Replacements in a minibinder against guanylate kinase

The target is guanylate kinase from Pseudomonadota: MKDPKLFLVSAPSGAGKSSLIDAVLTSAKQSDLALELSISYTTRSPRKGESNGNQYFFISEEDFINKKNANFFLEHAEVHGNWYGTSVDFVESKLSSGINLILEIDVQGFRQINELDIKYESIFILPPSIYSLEERIKSRGDEDLEAINLRLKNAKDELAYANEYKHIIINDLFDDAERELFKIIAQEKQLNREKTEEVQQFLAQLLSY

The starting binder is: DDDDDGSPAGRLRRPRTARPRRVFMMMFRILFKRAISAMINGTASEEDIMMTLQHALKYARMAAQAAKDDADDDD

Modelled complex:
């Protein structure tokens, strides 16, 4: 059995990251691979059906600020008026127990962790085409052209960081993308699609659109 | 002899456990560097720096204990 690792997974909005991670977690359980998704701390209130320690560790804004100032978090961000953070202690506990850990983070969280002297694998998930990305952004019910253009710009800005990640996966056929992600997490020897000429040509198309 | 059960994997090697000392040292380095940087740059209160150092020392002690446990297992 190989040493457990930290897996940083990022994607632009609409690339299907959450669904892919859920599928990989199920496959890992079926394969007896110790794999979990990191549970963040948050200042938002629990929603119906949520409970402390399951979806998030729910804490007060005061407690979050105190933890932030004491360097409790590996990374933290404010999203829509609520704070989110990944705990140093949570990550330590899982890795020390032999559990591989997925951090589902945006590019900004990746950059904070990238500045640390910590070992990790990093995966960027690409949408199957620029058109599928646009369709998902437009279908979110905002018909304001200005808002749509801003979201597209933000997605393009995120795509510009894809080559900073060790692995790049195109989420076109879901089962194939899940299999690729699972093989990376299981640390199996496979043909490395990371930064291949085909992936680079595809990424260039996405960035130029 | 040493092959009675006929299961070579079950007798020869057990799945390796995690190596928690390496993880403890990794967290120690992160926290210690942050505390030192805050002291040098003046970017945090003395209380916050001390809390960060205490947190780092927790991991240093855990790493030291894990090293002792590894040495005892070699005996």
């Amino acid at each position: 059995m190989k040493d457990p690792k930290l897996f940083l997974v990022s994607a632009p909005s609409g690339a299907g990251k959450s669904s892919l991670i859920d599928a990989v977690l199920t496959s890992a359980k079926q394969s007896d691979l110790a794999l979990e998704l990191s549970i963040s701390y948050t200042t938002r209130s629990p929603r119906k059906g949520e409970s402390n320690g399951n979806q998030y560790f729910f804490i007060s804004e005061e407690d979050f600020i105190n933890k932030k100032n004491a360097n409790f978090f590996l990374e933290h961000a404010e999203v829509h008026g609520n704070w989110y953070g990944t705990s140093v202690d949570f990550v330590e506990s899982k890795l020390s127990s032999g559990i591989n850990l997925i951090l589902e983070i945006d590019v900004q969280g990746f950059r904070q962790i990238n500045e640390l002297d910590i070992k990790y694998e990093s995966i960027f998930i690409l949408p199957p085409s620029i058109y599928s990305l646009e369709e998902r952004i437009k279908s979110r019910g905002d018909e304001d052209l200005e808002a749509i253009n801003l979201r597209l710009k933000n997605a393009k800005d995120e795509l510009a960081y894809a080559n900073e990640y060790k692995h790049i996966i195109i989420n076109d056929l879901f089962d194939d993308a899940e299999r690729e992600l699972f093989k990376i997490i299981a640390q199996e020897k496979q043909l490395n699609r990371e930064k291949t000429e085909e992936v680079q040509q595809f990424l260039a198309q996405l960035l130029s659109y | 002899d040493d092959d009675d059960d006929g299961s070579p994997a079950g007798r020869l090697r057990r799945p390796r456990t995690a190596r928690p000392r390496r993880v403890f040292m990794m967290m120690f380095r992160i926290l210690f560097k942050r505390a030192i940087s805050a002291m040098i740059n003046g970017t945090a209160s003395e209380e916050d720096i001390m809390m960060t150092l205490q947190h780092a020392l927790k991991y240093a002690r855990m790493a030291a204990q894990a090293a002792k446990d590894d040495a005892d297992d070699d005996d």

All structures and binding changes here are computed predictions, with no measurement behind them.

1. The P20L+F24Q+M51S+H55R variant is predicted to bind worse than the starting design. On the binder's first helix, Q24 only grazes target E92, where F24 packs. On the second, the short S51 gives up methionine's contact with target A70. R55 forms a salt bridge with target D89 and hydrogen bonds to the backbone of target A70 and N71, while L20 rests against target S96. Lost packing may outweigh these gains, and the starting sequence remains the working design.

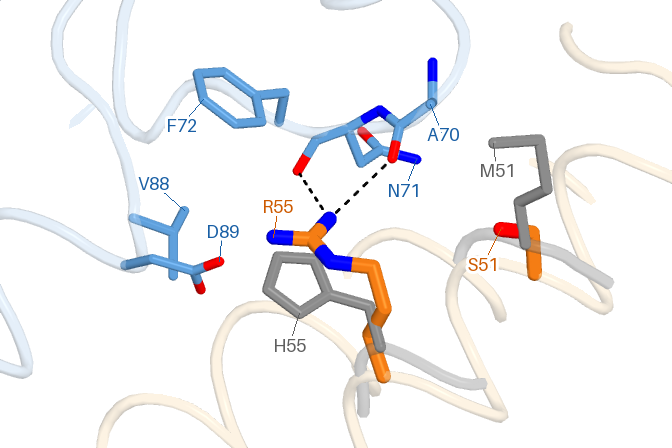
H55R and M51S are shown with target A70, N71, F72, V88 and D89, with old side chains gray, new ones orange and target residues blue. The close-ups each come from a single predicted structure, whose polar contacts are dashed; the text counts only contacts that most of the models share.

2. R16K+F24N+M26F+M27F greatly impairs predicted binding. N24 trades packing against target E92 for a hydrogen bond, and F26 loses methionine's contact with target I118. F27 keeps target V88, V91 and E92 as neighbors and adds I118, while binder position 16 stays out of steady contact. The losses at 24 and 26 are plausible causes, though this set cannot separate them. It is dropped.

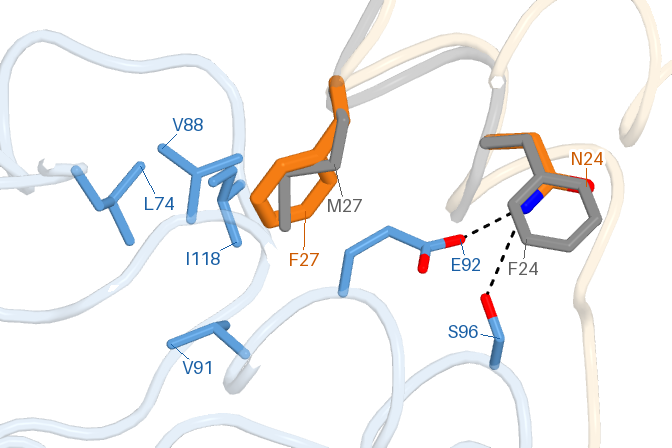
M27F and F24N are shown with target V88, V91, E92, S96 and I118.

3. M27F alone is expected to leave the binder better able to bind. The ring meets the same target residues as methionine, V88, V91 and E92, and may fill that partly hydrophobic helix surface more snugly. Binder V23 and F24 also pick up target S96, although binder M51 loses target A70. This suggests that trial 2 suffers from its other replacements or their combination with F27. M27F joins the working design.

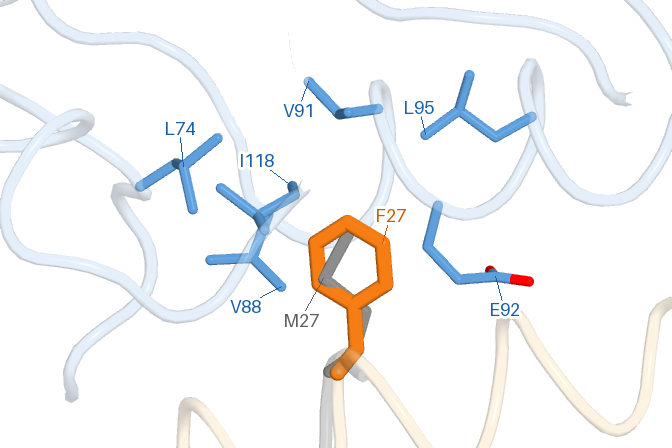
M27F is shown among target L74, V88, V91, E92, L95 and I118.

4. The modelled interaction of the T17I+D48G variant keeps about the strength of the working design. I17 loses threonine's faint contact with target S97 and G98, and G48, lacking a side chain, retains little of aspartate's packing against target N69. These contacts appear to matter little, or are offset as binder M51 regains target A70. Neither replacement is kept.

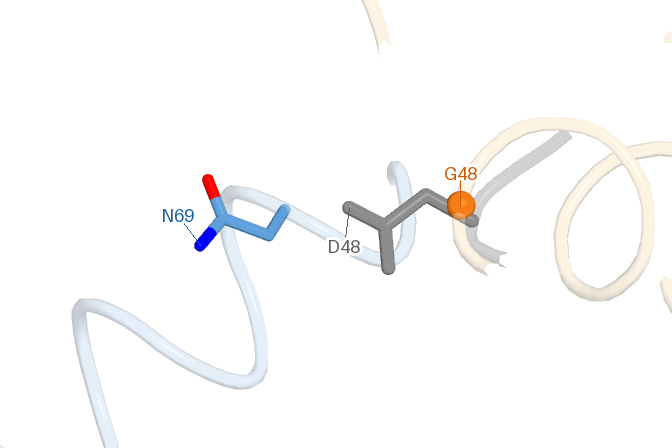
D48G is shown beside target N69.

5. With F24Y+F27D+I30P+K58R, computed binding comes out far weaker than for the working design. The variant cannot be placed reliably on the target, so its contacts are unknown. D27 would put a charge where phenylalanine covers target V88 and V91, and P30 could distort the helix where isoleucine meets target L116. Both seem harsher than F24Y or K58R, but that is chemical inference. The set is discarded.

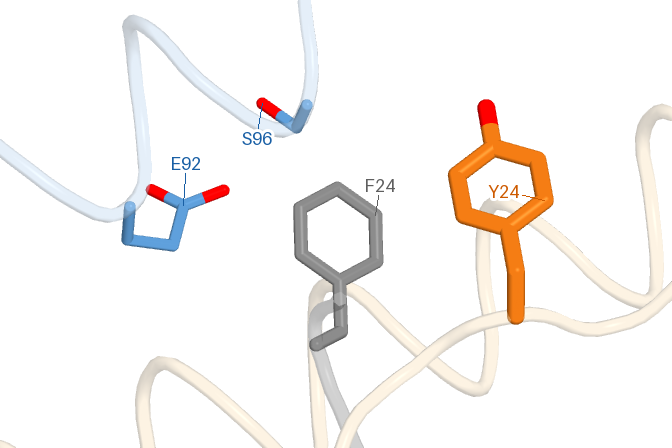
F24Y is shown near target E92 and S96, with the variant laid onto the earlier design's pose.

6. The V23N+T52R variant is predicted to bind about as well as the working design. Polar N23 loses most of valine's packing along target E92, L95 and S96. R52 exchanges a hydrogen bond to target N71 for one to the backbone of target N69, and lies along N69, A70 and N71. A loss on one helix may cancel a gain on the other. The working design is unchanged.

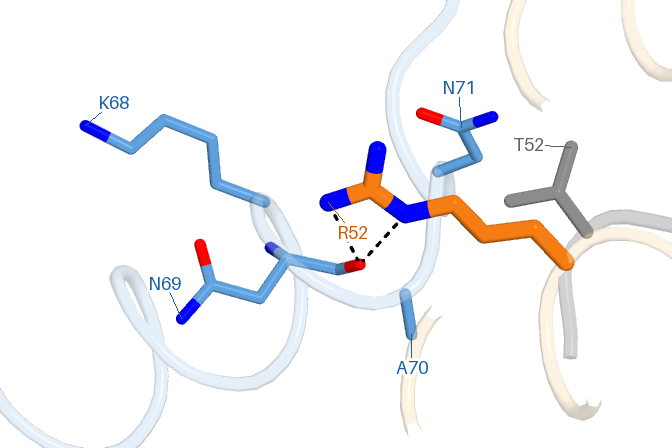
T52R is shown with target K68, N69, A70 and N71.

7. F24V+Y59W sharply reduces predicted binding. In the working design, F24 and Y59 both press against target E92, and Y59 hydrogen bonds to target D89. Valine has less reach than phenylalanine, while tryptophan is bulkier than tyrosine and lacks its hydroxyl. Either could spoil the fit, but the variant has no trustworthy bound structure to show how. Neither is retained.

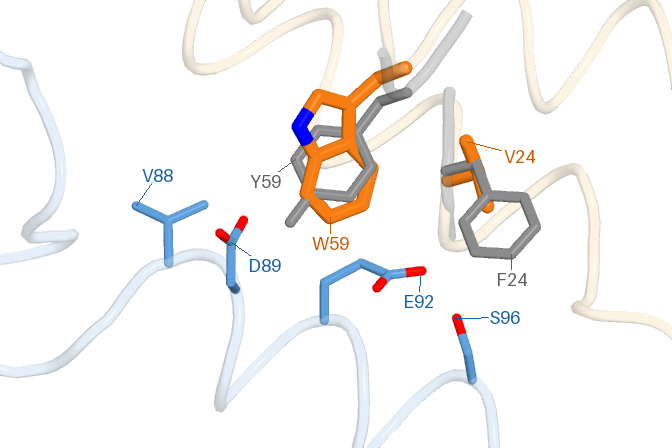
Y59W and F24V are shown with target V88, D89, E92 and S96.

8. P20R+M26T is expected to make the binder better at holding the target. R20 touches target S96 as proline does, and T26 preserves the contact with target I118. The new contacts come from binder R19, which settles against target P4 and G98 and hydrogen bonds to the backbone of target S96. Removing a helical proline may allow this, though neither replacement is tested alone. Both are carried forward.

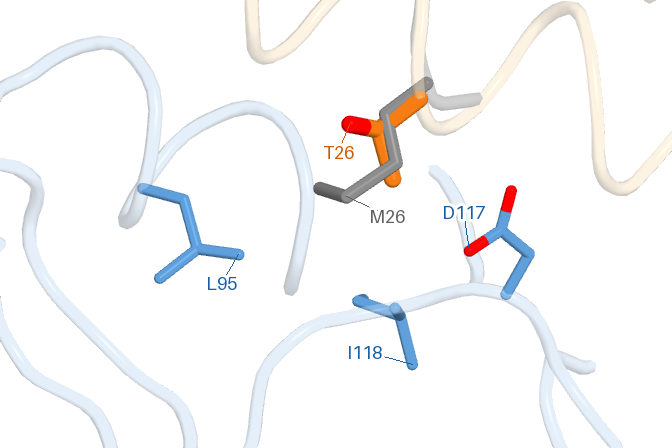
M26T is shown with target L95, D117 and I118.

9. The modelled interaction of the T17A+R21H+A44L+D48N variant gains strength over the working design. L44, in the loop between the binder's helices, reaches target N69, which alanine does not. N48 also packs against that residue, where aspartate only brushes it. Binder positions 17 and 21 make no lasting contact before or after, so fuller coverage of target N69 is a reasonable but unproven explanation. All four enter the working design.

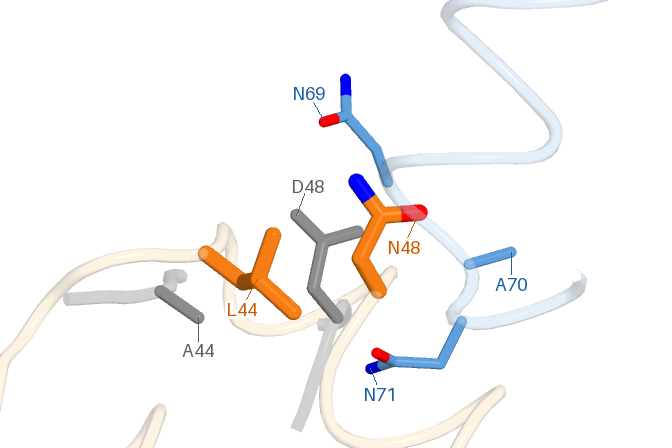
D48N and A44L are shown with target N69, A70 and N71.

10. With T26P+Q54E, predicted binding comes out weaker than for the working design. P26 only skims target D117 and I118, and binder R19 and R20 lose their contacts with target S96. Binder position 54 stays clear of the target. Proline lacks the backbone NH used in helical hydrogen bonding, so a disturbed first helix could explain losses this far along it. Both are dropped.

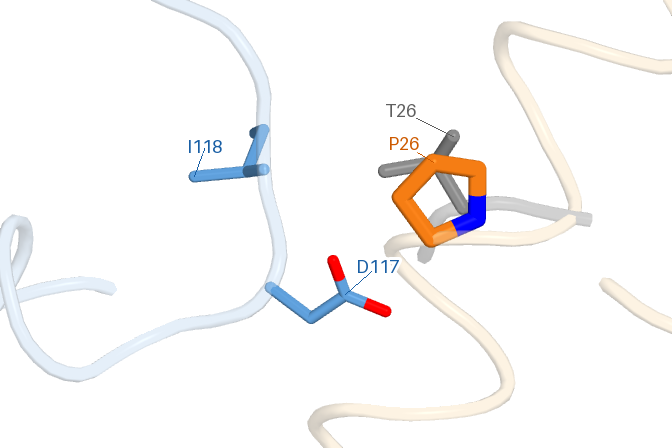
T26P is shown beside target D117 and I118.

11. The P15V+R19L+F27L+L31M variant is predicted to bind far worse. L27 retains target V88 and E92 but misses V91, L95 and I118, which the ring reaches in the working design. L19 rests against target D3 and P4 but cannot supply arginine's hydrogen bond to the target S96 backbone. New contacts from V15 to target M1 and from M31 to target N71 apparently cannot compensate. None is kept.

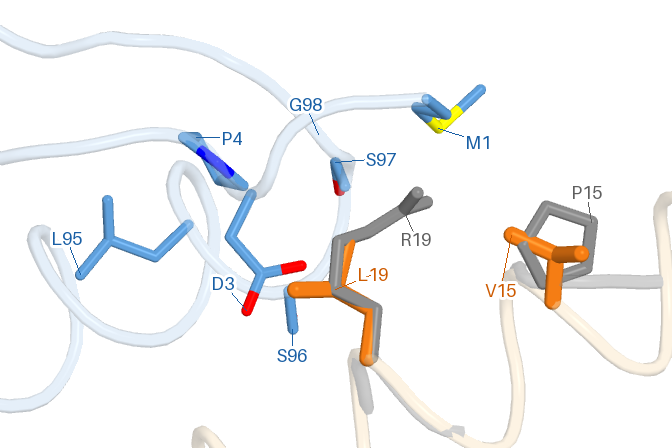
R19L and P15V are shown with target M1, D3, P4, S96 and G98.

12. R20V+Y59H brings a large drop in computed binding. The smaller H59 loses both tyrosine's hydrogen bond to target D89 and its packing against target E92, while V20 scarcely reaches target S96. Binder F24 also parts from target E92, and binder L44 from target N69. Together with trial 7, this suggests a role for Y59 without isolating it. The working design stands.

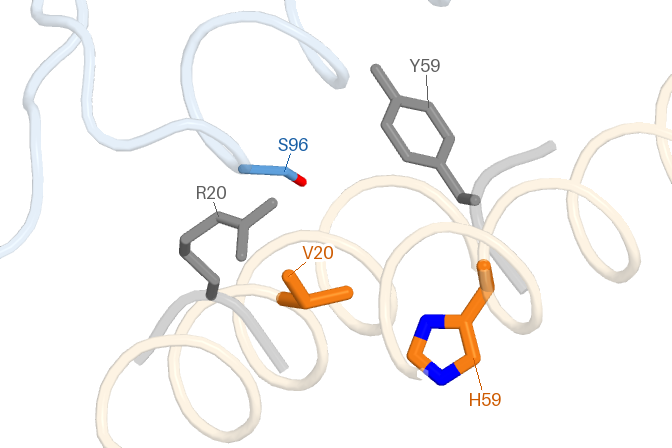
Y59H and R20V are shown with target S96, with the old binder laid onto the new pose.

13. K33R+L44I is expected to leave the binder about as able to bind as before. R33, like lysine, makes only marginal contact with target D117, and I44 takes over leucine's packing against target N69. Charge and hydrophobic bulk are conserved, which probably explains the indifference. Neither is adopted.

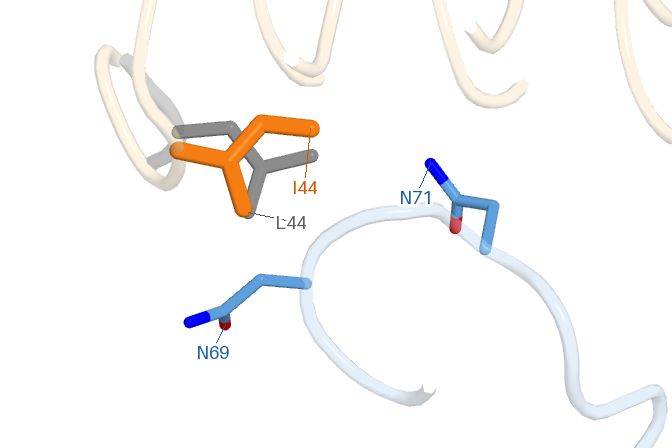
L44I is shown with target N69 and N71.

14. The modelled interaction of the H55S variant roughly matches that of the working design. Serine loses histidine's hydrogen bond to target D89, while binder M51 picks up target A70 and binder Y59 picks up target V88. The bond seems dispensable, perhaps because Y59 also engages target D89 or because the new packing compensates. H55 stays.

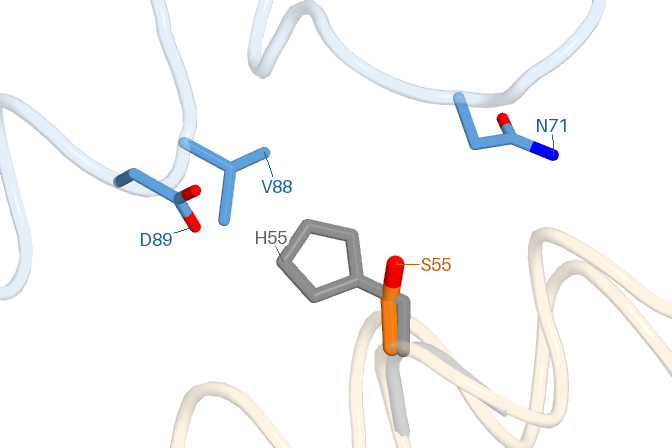
H55S is shown with target N71, V88 and D89.

15. With D2E+R22E+L31T+R34K, predicted binding comes out weaker than for the working design. E22 replaces a salt bridge to target D3 with a nearby like charge, although it pairs with target K119. T31 loses most of leucine's contact with target V88. K34 still touches target N71 but, without arginine's branched guanidinium group, drops the hydrogen bonds to the backbone of target F73 and L74. Binder position 2 makes no steady contact. Any of the three losses could contribute, and the set is rejected.

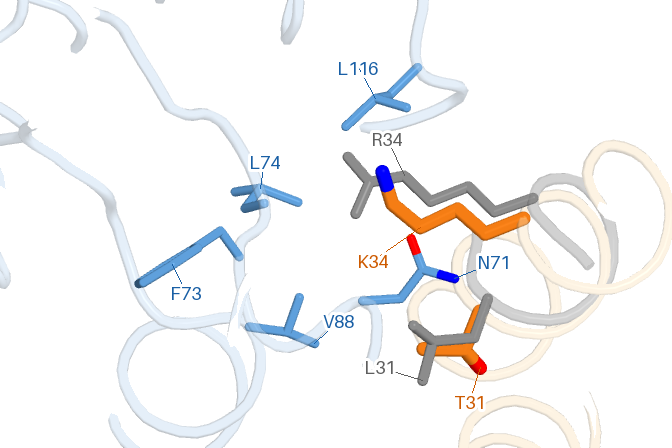
R34K and L31T are shown with target N71, F73, L74, V88 and L116.

The best design overall comes from trial 9. It carries T17A+P20R+R21H+M26T+M27F+A44L+D48N and is predicted to bind far better than the start, with a confidently modelled interface: DDDDDGSPAGRLRRPRAARRHRVFMTFFRILFKRAISAMINGTLSEENIMMTLQHALKYARMAAQAAKDDADDDD

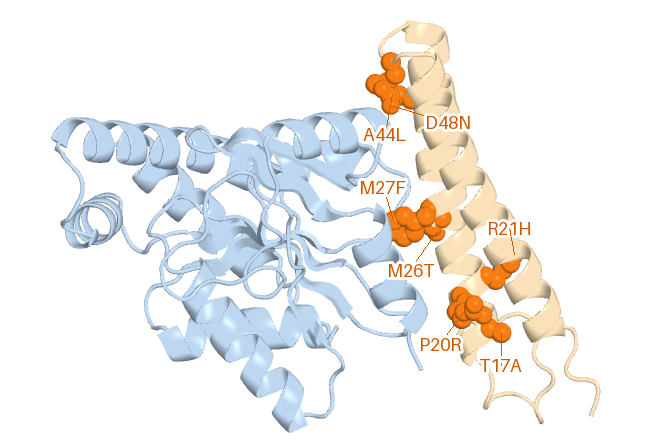
The final complex is shown with the target pale blue, the binder pale orange and side chains that differ from the start as orange spheres.

The predictions favor a hydrophobic binder face against target V88, V91, L95, L116 and I118, extending over E92. Phenylalanine at binder position 27 is its center and the only gain shown by a lone replacement. Binder V23, F24, I30 and L31 surround it, and a modest threonine at 26 is enough to reach target I118.

Around that face, they favor arginines at binder positions 19 and 34 to bond with the target backbone, arginines at 22 and 29 to pair with target D3 and D117, and tyrosine at 59 to engage target D89 and E92. Leucine or isoleucine at binder 44 and asparagine at 48 suit target N69. These preferences rest on modelled contacts and grouped replacements, while binder positions 33 and 55 appear more forgiving.

The changes to avoid, each seen only in combination, are proline at binder 26 or 30, a smaller or charged residue at 27, replacing F24 or Y59, an acid facing target D3, and giving up the arginines that reach the target backbone.